The target is the small ribosomal subunit protein bS6, from bacteria.

Target sequence: MTKYELTLLLPEEAEVKNIKELITILKGKIEKEDTWGKRNLAYPIKKAASAFYFHWLIDIDHGNVNELKKKLNFNEKLIRYLLLKI

Starting binder, a 90-residue minibinder: GEEIFEVIKKRAREMAEIIKESGISDDLADAIEDAIEEIEETGDIEEFLEKLRDIVQALANAVETEEQKRAIKRIGQIYYMMMMEAKDFQ

Predicted starting complex, target first:
Amino acid sequence: MTKYELTLLLPEEAEVKNIKELITILKGKIEKEDTWGKRNLAYPIKKAASAFYFHWLIDIDHGNVNELKKKLNFNEKLIRYLLLKI
Amino acid sequence: GEEIFEVIKKRAREMAEIIKESGISDDLADAIEDAIEEIEETGDIEEFLEKLRDIVQALANAVETEEQKRAIKRIGQIYYMMMMEAKDFQ
Repeated sequence: MTKYELTLLLPEEAEVKNIKELITILKGKIEKEDTWGKRNLAYPIKKAASAFYFHWLIDIDHGNVNELKKKLNFNEKLIRYLLLKI
Repeated sequence: GEEIFEVIKKRAREMAEIIKESGISDDLADAIEDAIEEIEETGDIEEFLEKLRDIVQALANAVETEEQKRAIKRIGQIYYMMMMEAKDFQ
């Protein structure tokens, strides 16, 4: 188990549920959830002018990280994400 | 473009203002201002973000009061917003 910071931009708060389920399917755990609410973006990203920011501390096995990234990249509702190893 | 440089410089100035107002460290606020001057000459966004990351980590180690902890949380949010905004420009 390795710790990561995961920052998410989503068009609606409800879209976060699918990402939480993905983390669970990959045997990860969300240790801390920080919801920053809706923020105006400094420039449009995927045609969105604003988005909901989520900032999570997660534990996931290093061997599952590439699959997590692949599934996040495939998620059409996810505007942008950052995954940083701690 | 040039608009991304103005965005990240504005974010960095917001961070420096919060550091100065909270009294955590004048030296670390000055380090942010120095990084802003450097990116105007180099244009190296990746190097700039790495320097700011180091400054944020040093601030986290220097904070002592609850007011300073709240300031560090705000600074961290601004840093991650900047990282997100700059992702395609590195």

No laboratory measurements lie behind what follows: the structures and the binding effects alike are computational predictions.

## Variant 1: Glu85Asp

Glu85 sits on the binder's fourth helix, facing a loop of the target. Its side chain rests against the target's Ala42 and Tyr43, and its backbone hydrogen-bonds to Tyr43. The change keeps the negative charge but shortens the side chain.

By the model's reckoning, the Glu85Asp variant is a far weaker binder than the current lead, which remains the starting design. The model cannot settle on how this variant would sit. So small a change does not obviously explain so large a drop.

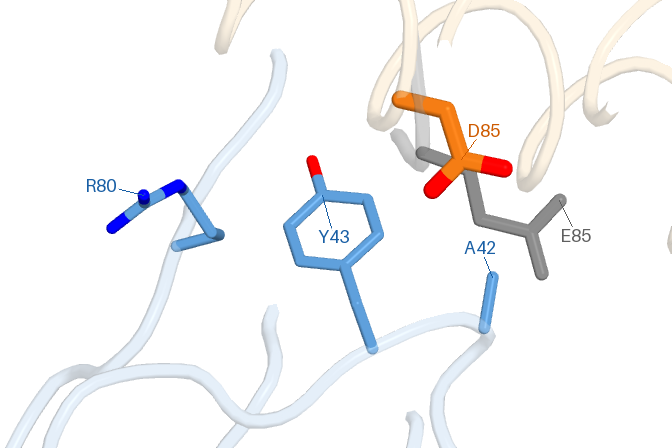
Close-up of Glu85Asp, with the old side chain in gray, the new one in orange and the target's Ala42, Tyr43 and Arg80 in blue. The close-ups each come from a single predicted structure, whose polar contacts are dashed; the text goes by what most predictions agree on, which may be fewer bonds.

## Variant 2: Glu85Met

The same binder position changes again, still starting from contacts with the target's Ala42 and Tyr43. Methionine is similar in length to glutamate but carries no charge.

Judged against the current lead, Glu85Met is predicted to confer much diminished binding to the target. Again no dependable placement emerges, and the lead is unchanged. Losing the charge may matter, but it cannot be the whole story, because aspartate kept the charge and fell just as clearly.

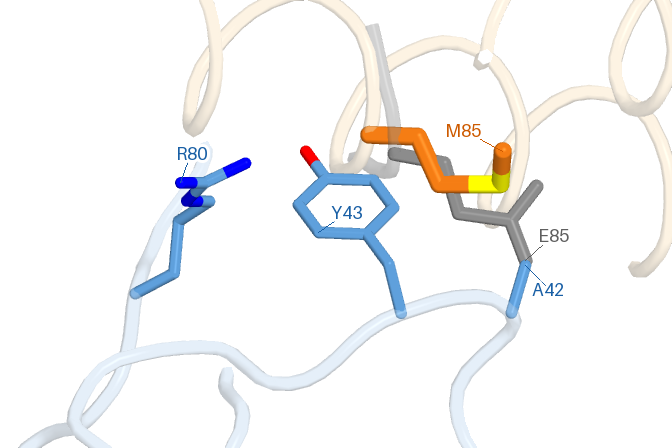
Close-up of Glu85Met, laid onto the earlier design's pose, near the target's Ala42, Tyr43 and Arg80.

## Variant 3: Arg53Leu + Lys73Met

Arg53, on the binder's third helix, has no lasting contact with the target. Lys73, on the fourth, forms a salt bridge with the target's Asp34.

Introduce Arg53Leu + Lys73Met and what you get is a large predicted decline in binding. The lead stays put, and the variant has no reliable pose. Methionine cannot form a salt bridge with Asp34, which may contribute, but the two changes were not tested apart.

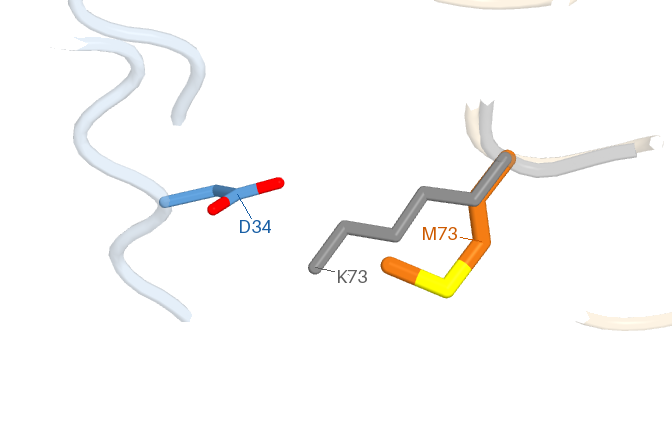
Close-up of Lys73Met, laid onto the earlier design's pose, near the target's Asp34.

## Variant 4: Gln77Phe + Ala86Tyr + Lys87Tyr

All three positions are on the binder's fourth helix. Gln77 lies against the target's Trp36 and hydrogen-bonds to Arg39. Ala86 touches nothing steadily. Lys87 lies along Arg80 and Leu82, and its side chain hydrogen-bonds to the backbone of Tyr81.

By the model's reckoning, the Gln77Phe + Ala86Tyr + Lys87Tyr variant is a far weaker binder than the current lead, which stands. Its placement is too uncertain to read contacts from. Three added aromatic rings may simply be too much bulk, though which one matters is unknown.

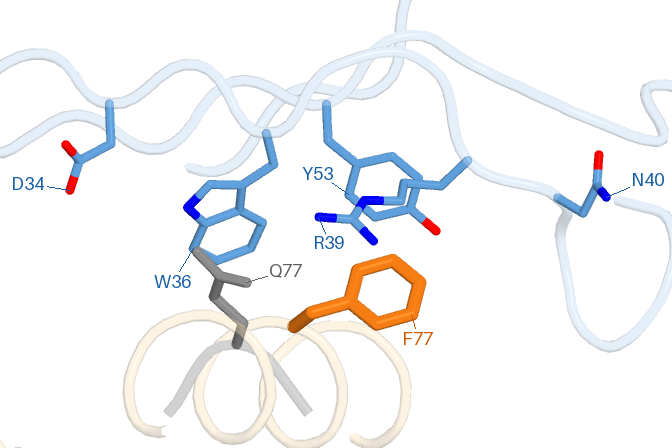
Close-up of Gln77Phe, with the target's Asp34, Trp36, Arg39, Asn40 and Tyr53.

## Variant 5: Gln77Glu + Met84Leu + Glu85Gln

Gln77 and Glu85 have the target contacts already described. Between them, the binder's Met84 nestles among the target's Thr7, Leu9, Arg80, Tyr81 and Leu82, and its backbone hydrogen-bonds to Arg80.

Judged against the current lead, Gln77Glu + Met84Leu + Glu85Gln is predicted to confer much diminished binding to the target. The lead is kept, and the variant's pose is not trustworthy. A negative charge near Arg39 should be welcome on charge alone, so the old contacts offer no clear reason for the fall.

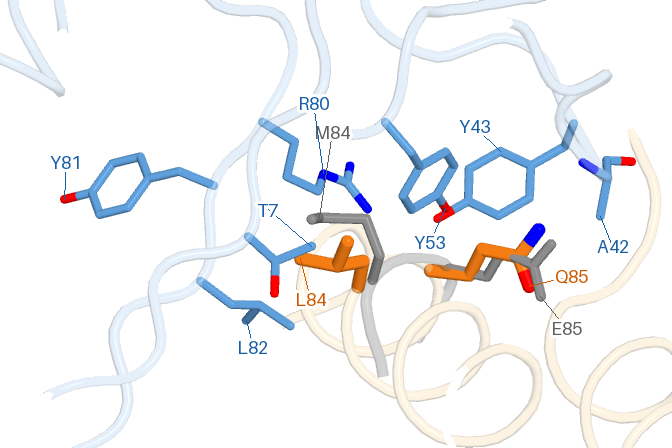
Close-up of Met84Leu and Glu85Gln, laid onto the earlier design's pose, with target residues including Thr7, Ala42, Tyr43, Arg80 and Leu82.

## Variant 6: Gln77Leu + Tyr80Gly

Tyr80, on the binder's fourth helix, hydrogen-bonds to the target's Glu5 and lies against Trp36, His55 and Leu84. Its neighbor Gln77 also meets Trp36 and bonds to Arg39.

Introduce Gln77Leu + Tyr80Gly and what you get is a large predicted decline in binding. The lead does not move, and no firm pose is found. Glycine has no side chain to cover Trp36, a likely part of the problem, although Gln77Leu may share the blame.

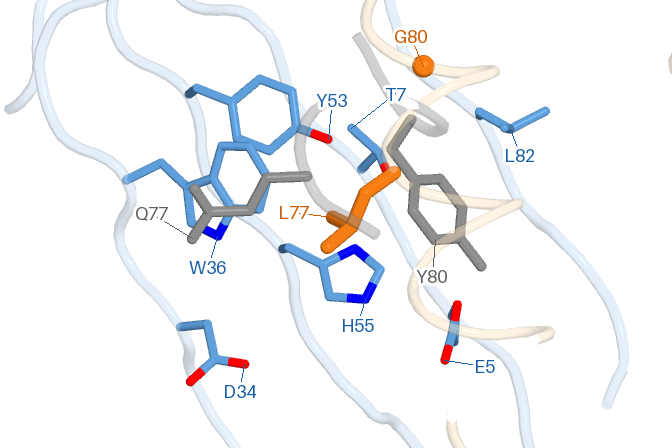
Close-up of Tyr80Gly and Gln77Leu, with target residues including Glu5, Trp36, His55 and Leu82.

## Variant 7: Ala12Gly + Tyr79Phe + Met81Ile

Ala12, on the binder's first helix, and Tyr79, on the fourth, have no steady target contact. Met81, also on the fourth, lies against the target's Tyr53.

By the model's reckoning, the Ala12Gly + Tyr79Phe + Met81Ile variant is a stronger binder than the current lead, so all three changes are carried forward. Ile81 now meets Trp36 and Arg39 as well as Tyr53. Met83 gains Leu84, while Glu85 loses Tyr43's side chain and Lys87 loses Leu82. Ile81's broader nonpolar contact is a plausible source of the gain, but nothing here isolates it.

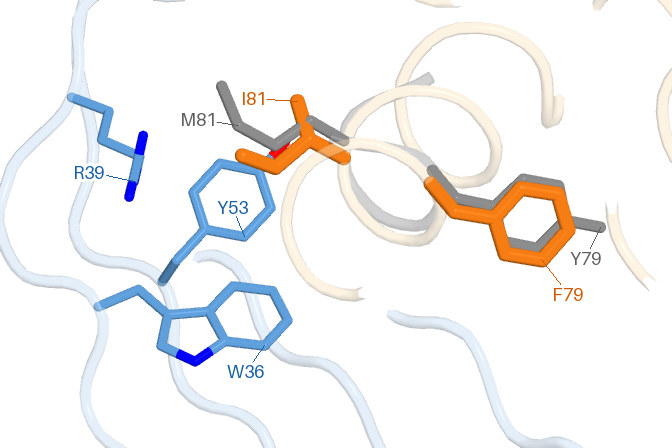
Close-up of Met81Ile and Tyr79Phe, with the target's Trp36, Arg39 and Tyr53.

## Variant 8: Val7Ile + Glu85Phe + Asp88Glu

Val7, on the binder's first helix, touches the target's Ala42. Glu85 now touches Ala42 too, and keeps its backbone hydrogen bond to Tyr43. Asp88, near the end of the fourth helix, forms a salt bridge with Arg80.

Judged against the current lead, Val7Ile + Glu85Phe + Asp88Glu is predicted to confer much diminished binding to the target. The lead holds, and the variant yields no convincing pose. Phe85's bulk is one possible cause, since the other two changes are chemically mild, but that remains a guess.

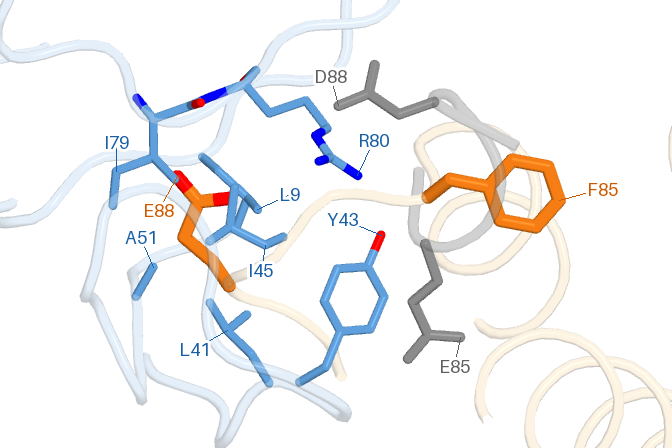
Close-up of Glu85Phe and Asp88Glu, laid onto the earlier design's pose, with target residues including Leu41, Tyr43 and Arg80.

## Variant 9: Tyr80Ile

In the current lead, the binder's Tyr80 hydrogen-bonds to the target's Glu5 and also lies against Glu5, Trp36, His55 and Leu84. This change stands alone.

Introduce Tyr80Ile and what you get is a predicted improvement in binding, and the change joins the lead. Ile80 meets Thr7, Trp36 and His55. The bond to Glu5 is gone, as is Gln77's to Arg39, and Lys73 now sits near the like-charged Lys32. On paper that is a loss of contacts. Perhaps a compact nonpolar side chain suits the space beside Trp36 better than a polar ring.

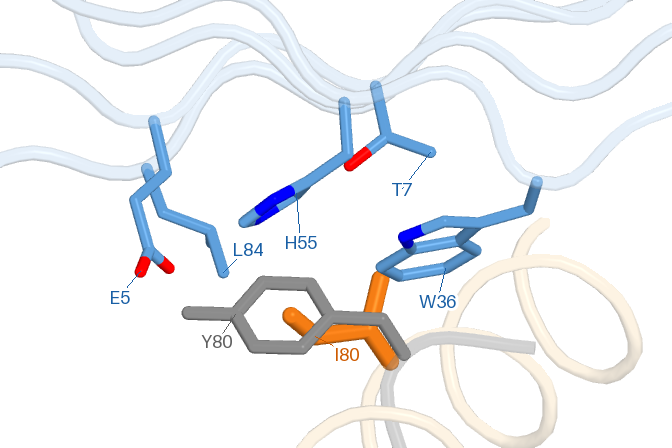
Close-up of Tyr80Ile, with the target's Glu5, Thr7, Trp36, His55 and Leu84.

## Variant 10: Lys20Arg + Met84Leu

Lys20, on the binder's first helix, makes no steady target contact. Met84 sits among the target's Thr7, Leu9, Tyr53, Arg80, Tyr81 and Leu82, with its backbone bonded to Arg80.

By the model's reckoning, the Lys20Arg + Met84Leu variant is a weaker binder than the current lead, which is retained. Leu84 keeps every contact Met84 had, and Arg20 still touches nothing. The binder shifts, however, and Ile81 loses both Trp36 and Tyr53, which may account for the drop.

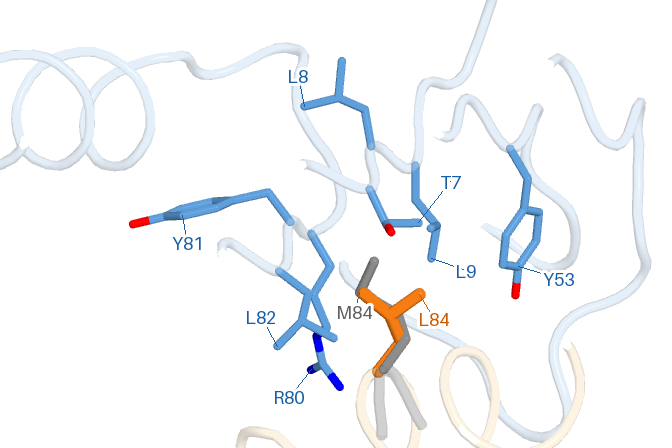
Close-up of Met84Leu, with target residues including Thr7, Leu9, Tyr53, Arg80 and Leu82.

## Variant 11: Met84Leu + Lys87Gln

Met84Leu returns, now beside a change at the binder's Lys87, which lies along the target's Arg80 and hydrogen-bonds through its side chain to the backbone of Tyr81.

Judged against the current lead, Met84Leu + Lys87Gln is predicted to confer essentially no change in binding to the target, so neither change is kept. Gln87 preserves both of Lys87's contacts. Leu84 and Ile81 lose Tyr53, and Met83 loses Leu84. Removing a positive charge beside Arg80 may offset those losses.

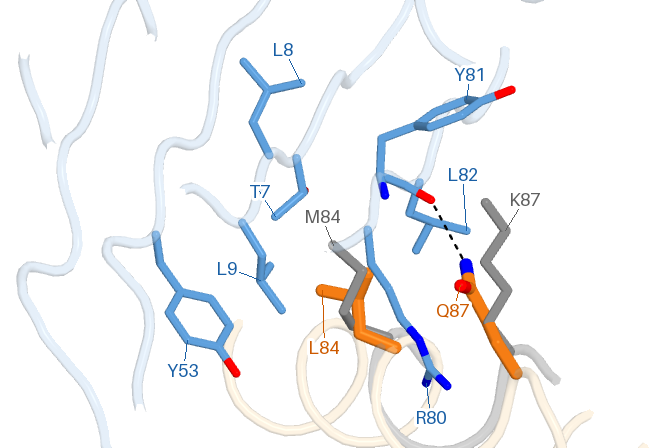
Close-up of Met84Leu and Lys87Gln, with target residues including Thr7, Leu9, Arg80, Tyr81 and Leu82.

## Variant 12: Glu85Val + Lys87Gly + Phe89Tyr

These three binder positions lie toward the end of the fourth helix. Glu85 touches the target's Ala42 and bonds to Tyr43 through its backbone. Lys87 meets Arg80 and the backbone of Tyr81. Phe89 rests on Tyr43.

Introduce Glu85Val + Lys87Gly + Phe89Tyr and what you get is a large predicted decline in binding, leaving the lead as it was. The binder adopts a different pose: Val85 touches nothing steadily, Gly87 bonds backbone to backbone with Leu41, and Tyr89 meets Ala42. Glycine has no side chain with which to replace Lys87's contacts, a likely contributor.

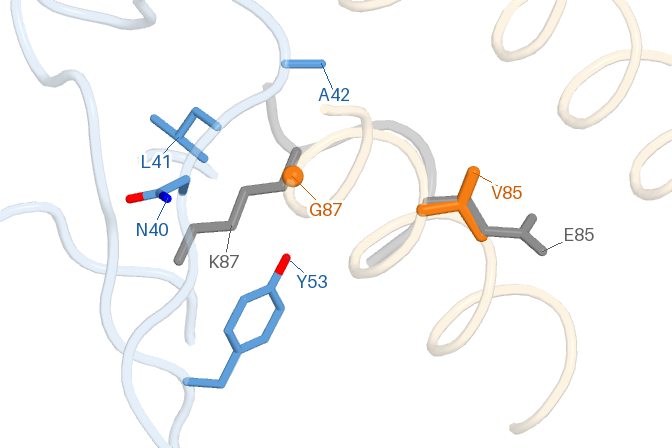
Close-up of Lys87Gly and Glu85Val, with the old binder laid onto the new pose, near the target's Asn40, Leu41, Ala42 and Tyr53.

## Variant 13: Met83Arg + Glu85Phe + Asp88Asn

The binder's Met83 lies against the target's Leu82 and Leu84. Glu85 touches Ala42 and bonds to Tyr43, and Asp88 pairs with Arg80.

By the model's reckoning, the Met83Arg + Glu85Phe + Asp88Asn variant is a far weaker binder than the current lead, which continues unchanged. Its pose cannot be trusted. Arg83 would bring a charge to a spot lined by two leucines, a plausible handicap, but the changes are not separated.

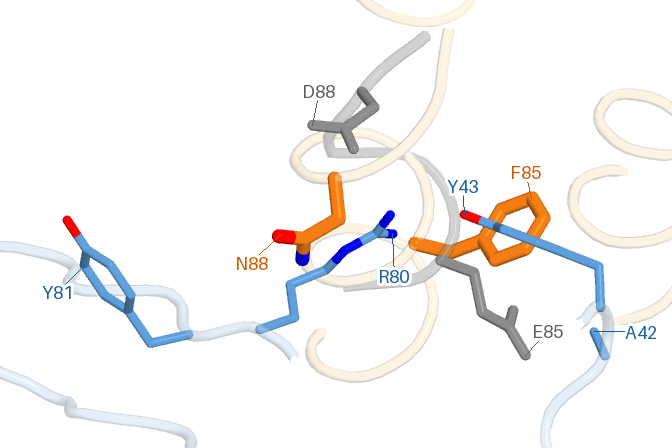
Close-up of Asp88Asn and Glu85Phe, laid onto the earlier design's pose, with the target's Ala42, Tyr43, Arg80 and Tyr81.

## Variant 14: Glu85Asp + Asp88Pro

Glu85Asp appears again, this time with a change at Asp88, the binder's salt-bridge partner for the target's Arg80. Glu85 still touches Ala42 and bonds to Tyr43.

Judged against the current lead, Glu85Asp + Asp88Pro is predicted to confer improved binding to the target, and both changes are adopted. Asp85 keeps the backbone bond to Tyr43 but leaves Ala42. Pro88 rests on Arg80 without a salt bridge, and Met84 loses Tyr53. The contacts thin out, so they do not explain the gain. Nor do they show why Asp85 fares better here than it did alone in the starting design.

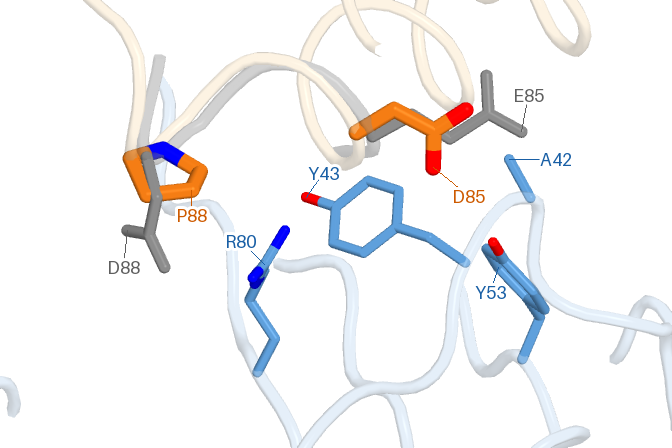
Close-up of Glu85Asp and Asp88Pro, with the target's Ala42, Tyr43, Tyr53 and Arg80.

## Variant 15: Ile4Ala

Ile4, on the binder's first helix, only grazes the target's Tyr43. Alanine is much smaller.

Introduce Ile4Ala and what you get is a large predicted decline in binding, and the lead is untouched. Ala4 has no steady contact, and the whole binder sits differently. So slight a lost contact seems too little to explain this. Ile4's nonpolar bulk may matter more within the binder itself.

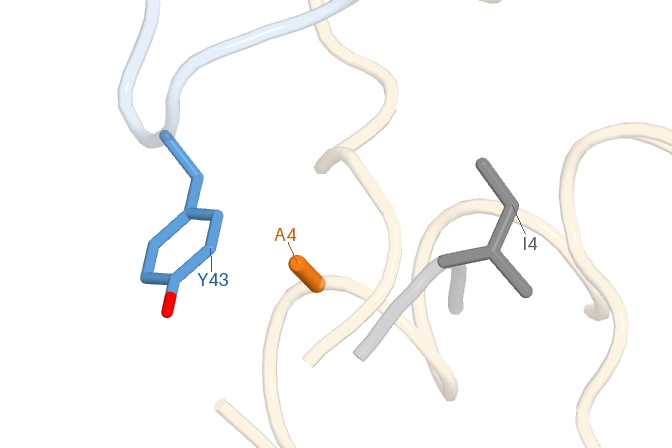
Close-up of Ile4Ala, with the target's Tyr43.

## Variant 16: Ile81Arg + Met83Arg + Lys87Trp

The binder's Ile81 lies against the target's Trp36, Arg39 and Tyr53, Met83 against Leu82 and Leu84. Lys87 meets Arg80 and the backbone of Tyr81.

By the model's reckoning, the Ile81Arg + Met83Arg + Lys87Trp variant is a weaker binder than the current lead, which stays in place. There are gains: Arg83 forms a salt bridge with Glu5, and Arg81's side chain bonds to the backbone of Asn40. Trp87 meets Arg80 and Leu82 but loses the bond to Tyr81. Arg81 also sits close to Arg39, and that repulsion may outweigh the gains.

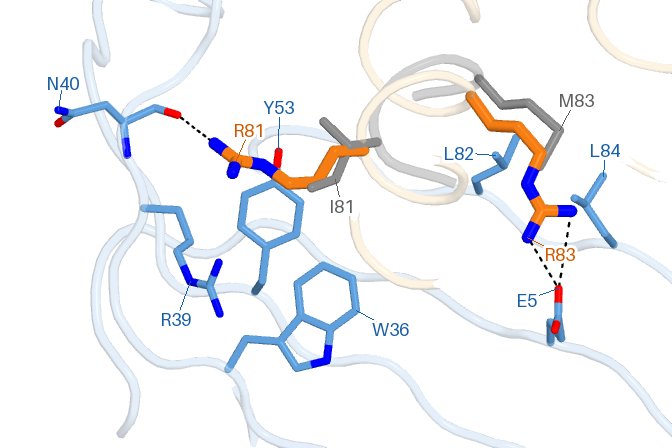
Close-up of Ile81Arg and Met83Arg, with target residues including Glu5, Trp36, Arg39, Asn40 and Leu84.

## Variant 17: Lys73Arg + Gln77Arg + Met84Tyr

In the current lead the binder's Lys73 has no steady target contact, and Gln77 lies against Trp36. Met84 sits among Thr7, Leu9, Arg80, Tyr81 and Leu82, its backbone bonded to Arg80.

Judged against the current lead, Lys73Arg + Gln77Arg + Met84Tyr is predicted to confer much diminished binding to the target, so the lead remains. Arg73 gains a salt bridge with Glu5, and Arg77 keeps Trp36. But the pose differs, and Tyr84 meets Arg39, Leu41 and Tyr53 instead of Met84's old partners. Tyrosine's bulky ring may not fit where methionine did.

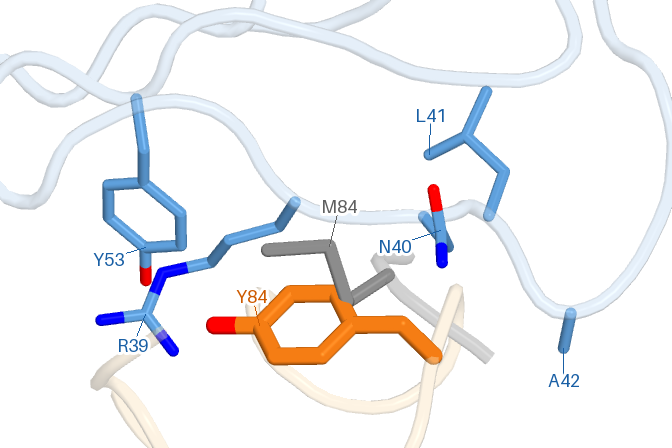
Close-up of Met84Tyr, with the old binder laid onto the new pose, near the target's Arg39, Asn40, Leu41, Ala42 and Tyr53.

## Variant 18: Gly76Arg + Met84Leu + Lys87Gln

The binder's Gly76, on the fourth helix, touches nothing steadily. Met84 and Lys87 hold their familiar places, the first among Thr7, Leu9, Arg80, Tyr81 and Leu82, the second beside Arg80 and Tyr81.

Introduce Gly76Arg + Met84Leu + Lys87Gln and what you get is a predicted improvement in binding, and all three changes enter the lead. Arg76 forms a salt bridge with the target's Glu5. Leu84 and Gln87 keep the contacts of the residues they replace, while Met83 loses Leu84. Since Met84Leu + Lys87Gln made no real difference in an earlier lead, Arg76 is the likelier source of the gain, though the background had changed.

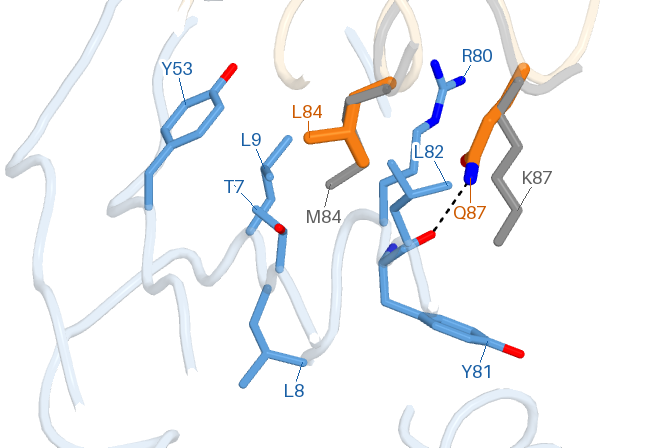
Close-up of Met84Leu and Lys87Gln, with target residues including Thr7, Leu9, Arg80, Tyr81 and Leu82.

## The final design

This last variant is the best of the series, and is predicted to bind far better than the starting design.

Final binder sequence: GEEIFEVIKKRGREMAEIIKESGISDDLADAIEDAIEEIEETGDIEEFLEKLRDIVQALANAVETEEQKRAIKRIRQIFIIMMLDAQPFQ

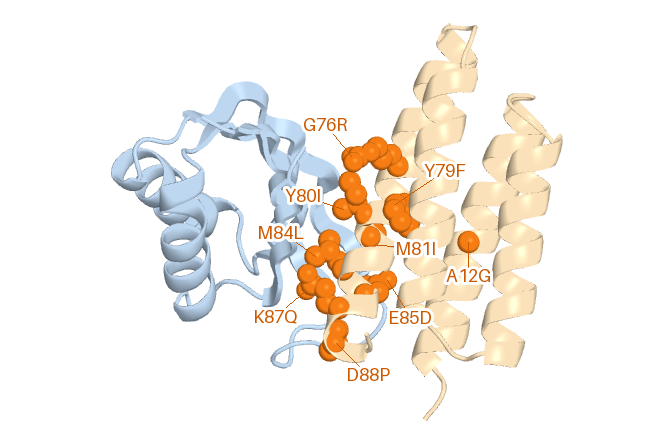
The whole final complex, with the target in pale blue, the binder in pale orange and the side chains that differ from the start as orange spheres.

## What this target wants from a binder

The predictions favor one helix, the binder's fourth, carrying most of the interface. Beside the target's Trp36 they favor compact nonpolar side chains: Ile80, supported by a variant of its own, and Ile81, which arrived with other changes. Position 84 wants a flexible or branched nonpolar residue. Leucine keeps methionine's main contacts, with mixed results in company, while tyrosine appears only in a losing combination. Position 83 is best left nonpolar, since both combinations with arginine there lose.

Charge seems to help at the edge, where Arg76 can reach Glu5. Near Arg39, a positive charge at position 81 looks risky. Position 87 suits lysine or glutamine, whose side chains can bond to the backbone of Tyr81; tyrosine, glycine and tryptophan all appear in losing combinations.

Position 85 is sensitive. Aspartate succeeds only alongside Pro88, methionine fails alone, and phenylalanine, glutamine and valine fail in company. Gln77 is also best kept, as every combination replacing it loses. Pro88 shows that the salt bridge to Arg80 is dispensable, and the one from Lys73 to Asp34 is likewise absent from the final design. Finally, the predictions favor keeping Ile4, even though it hardly meets the target.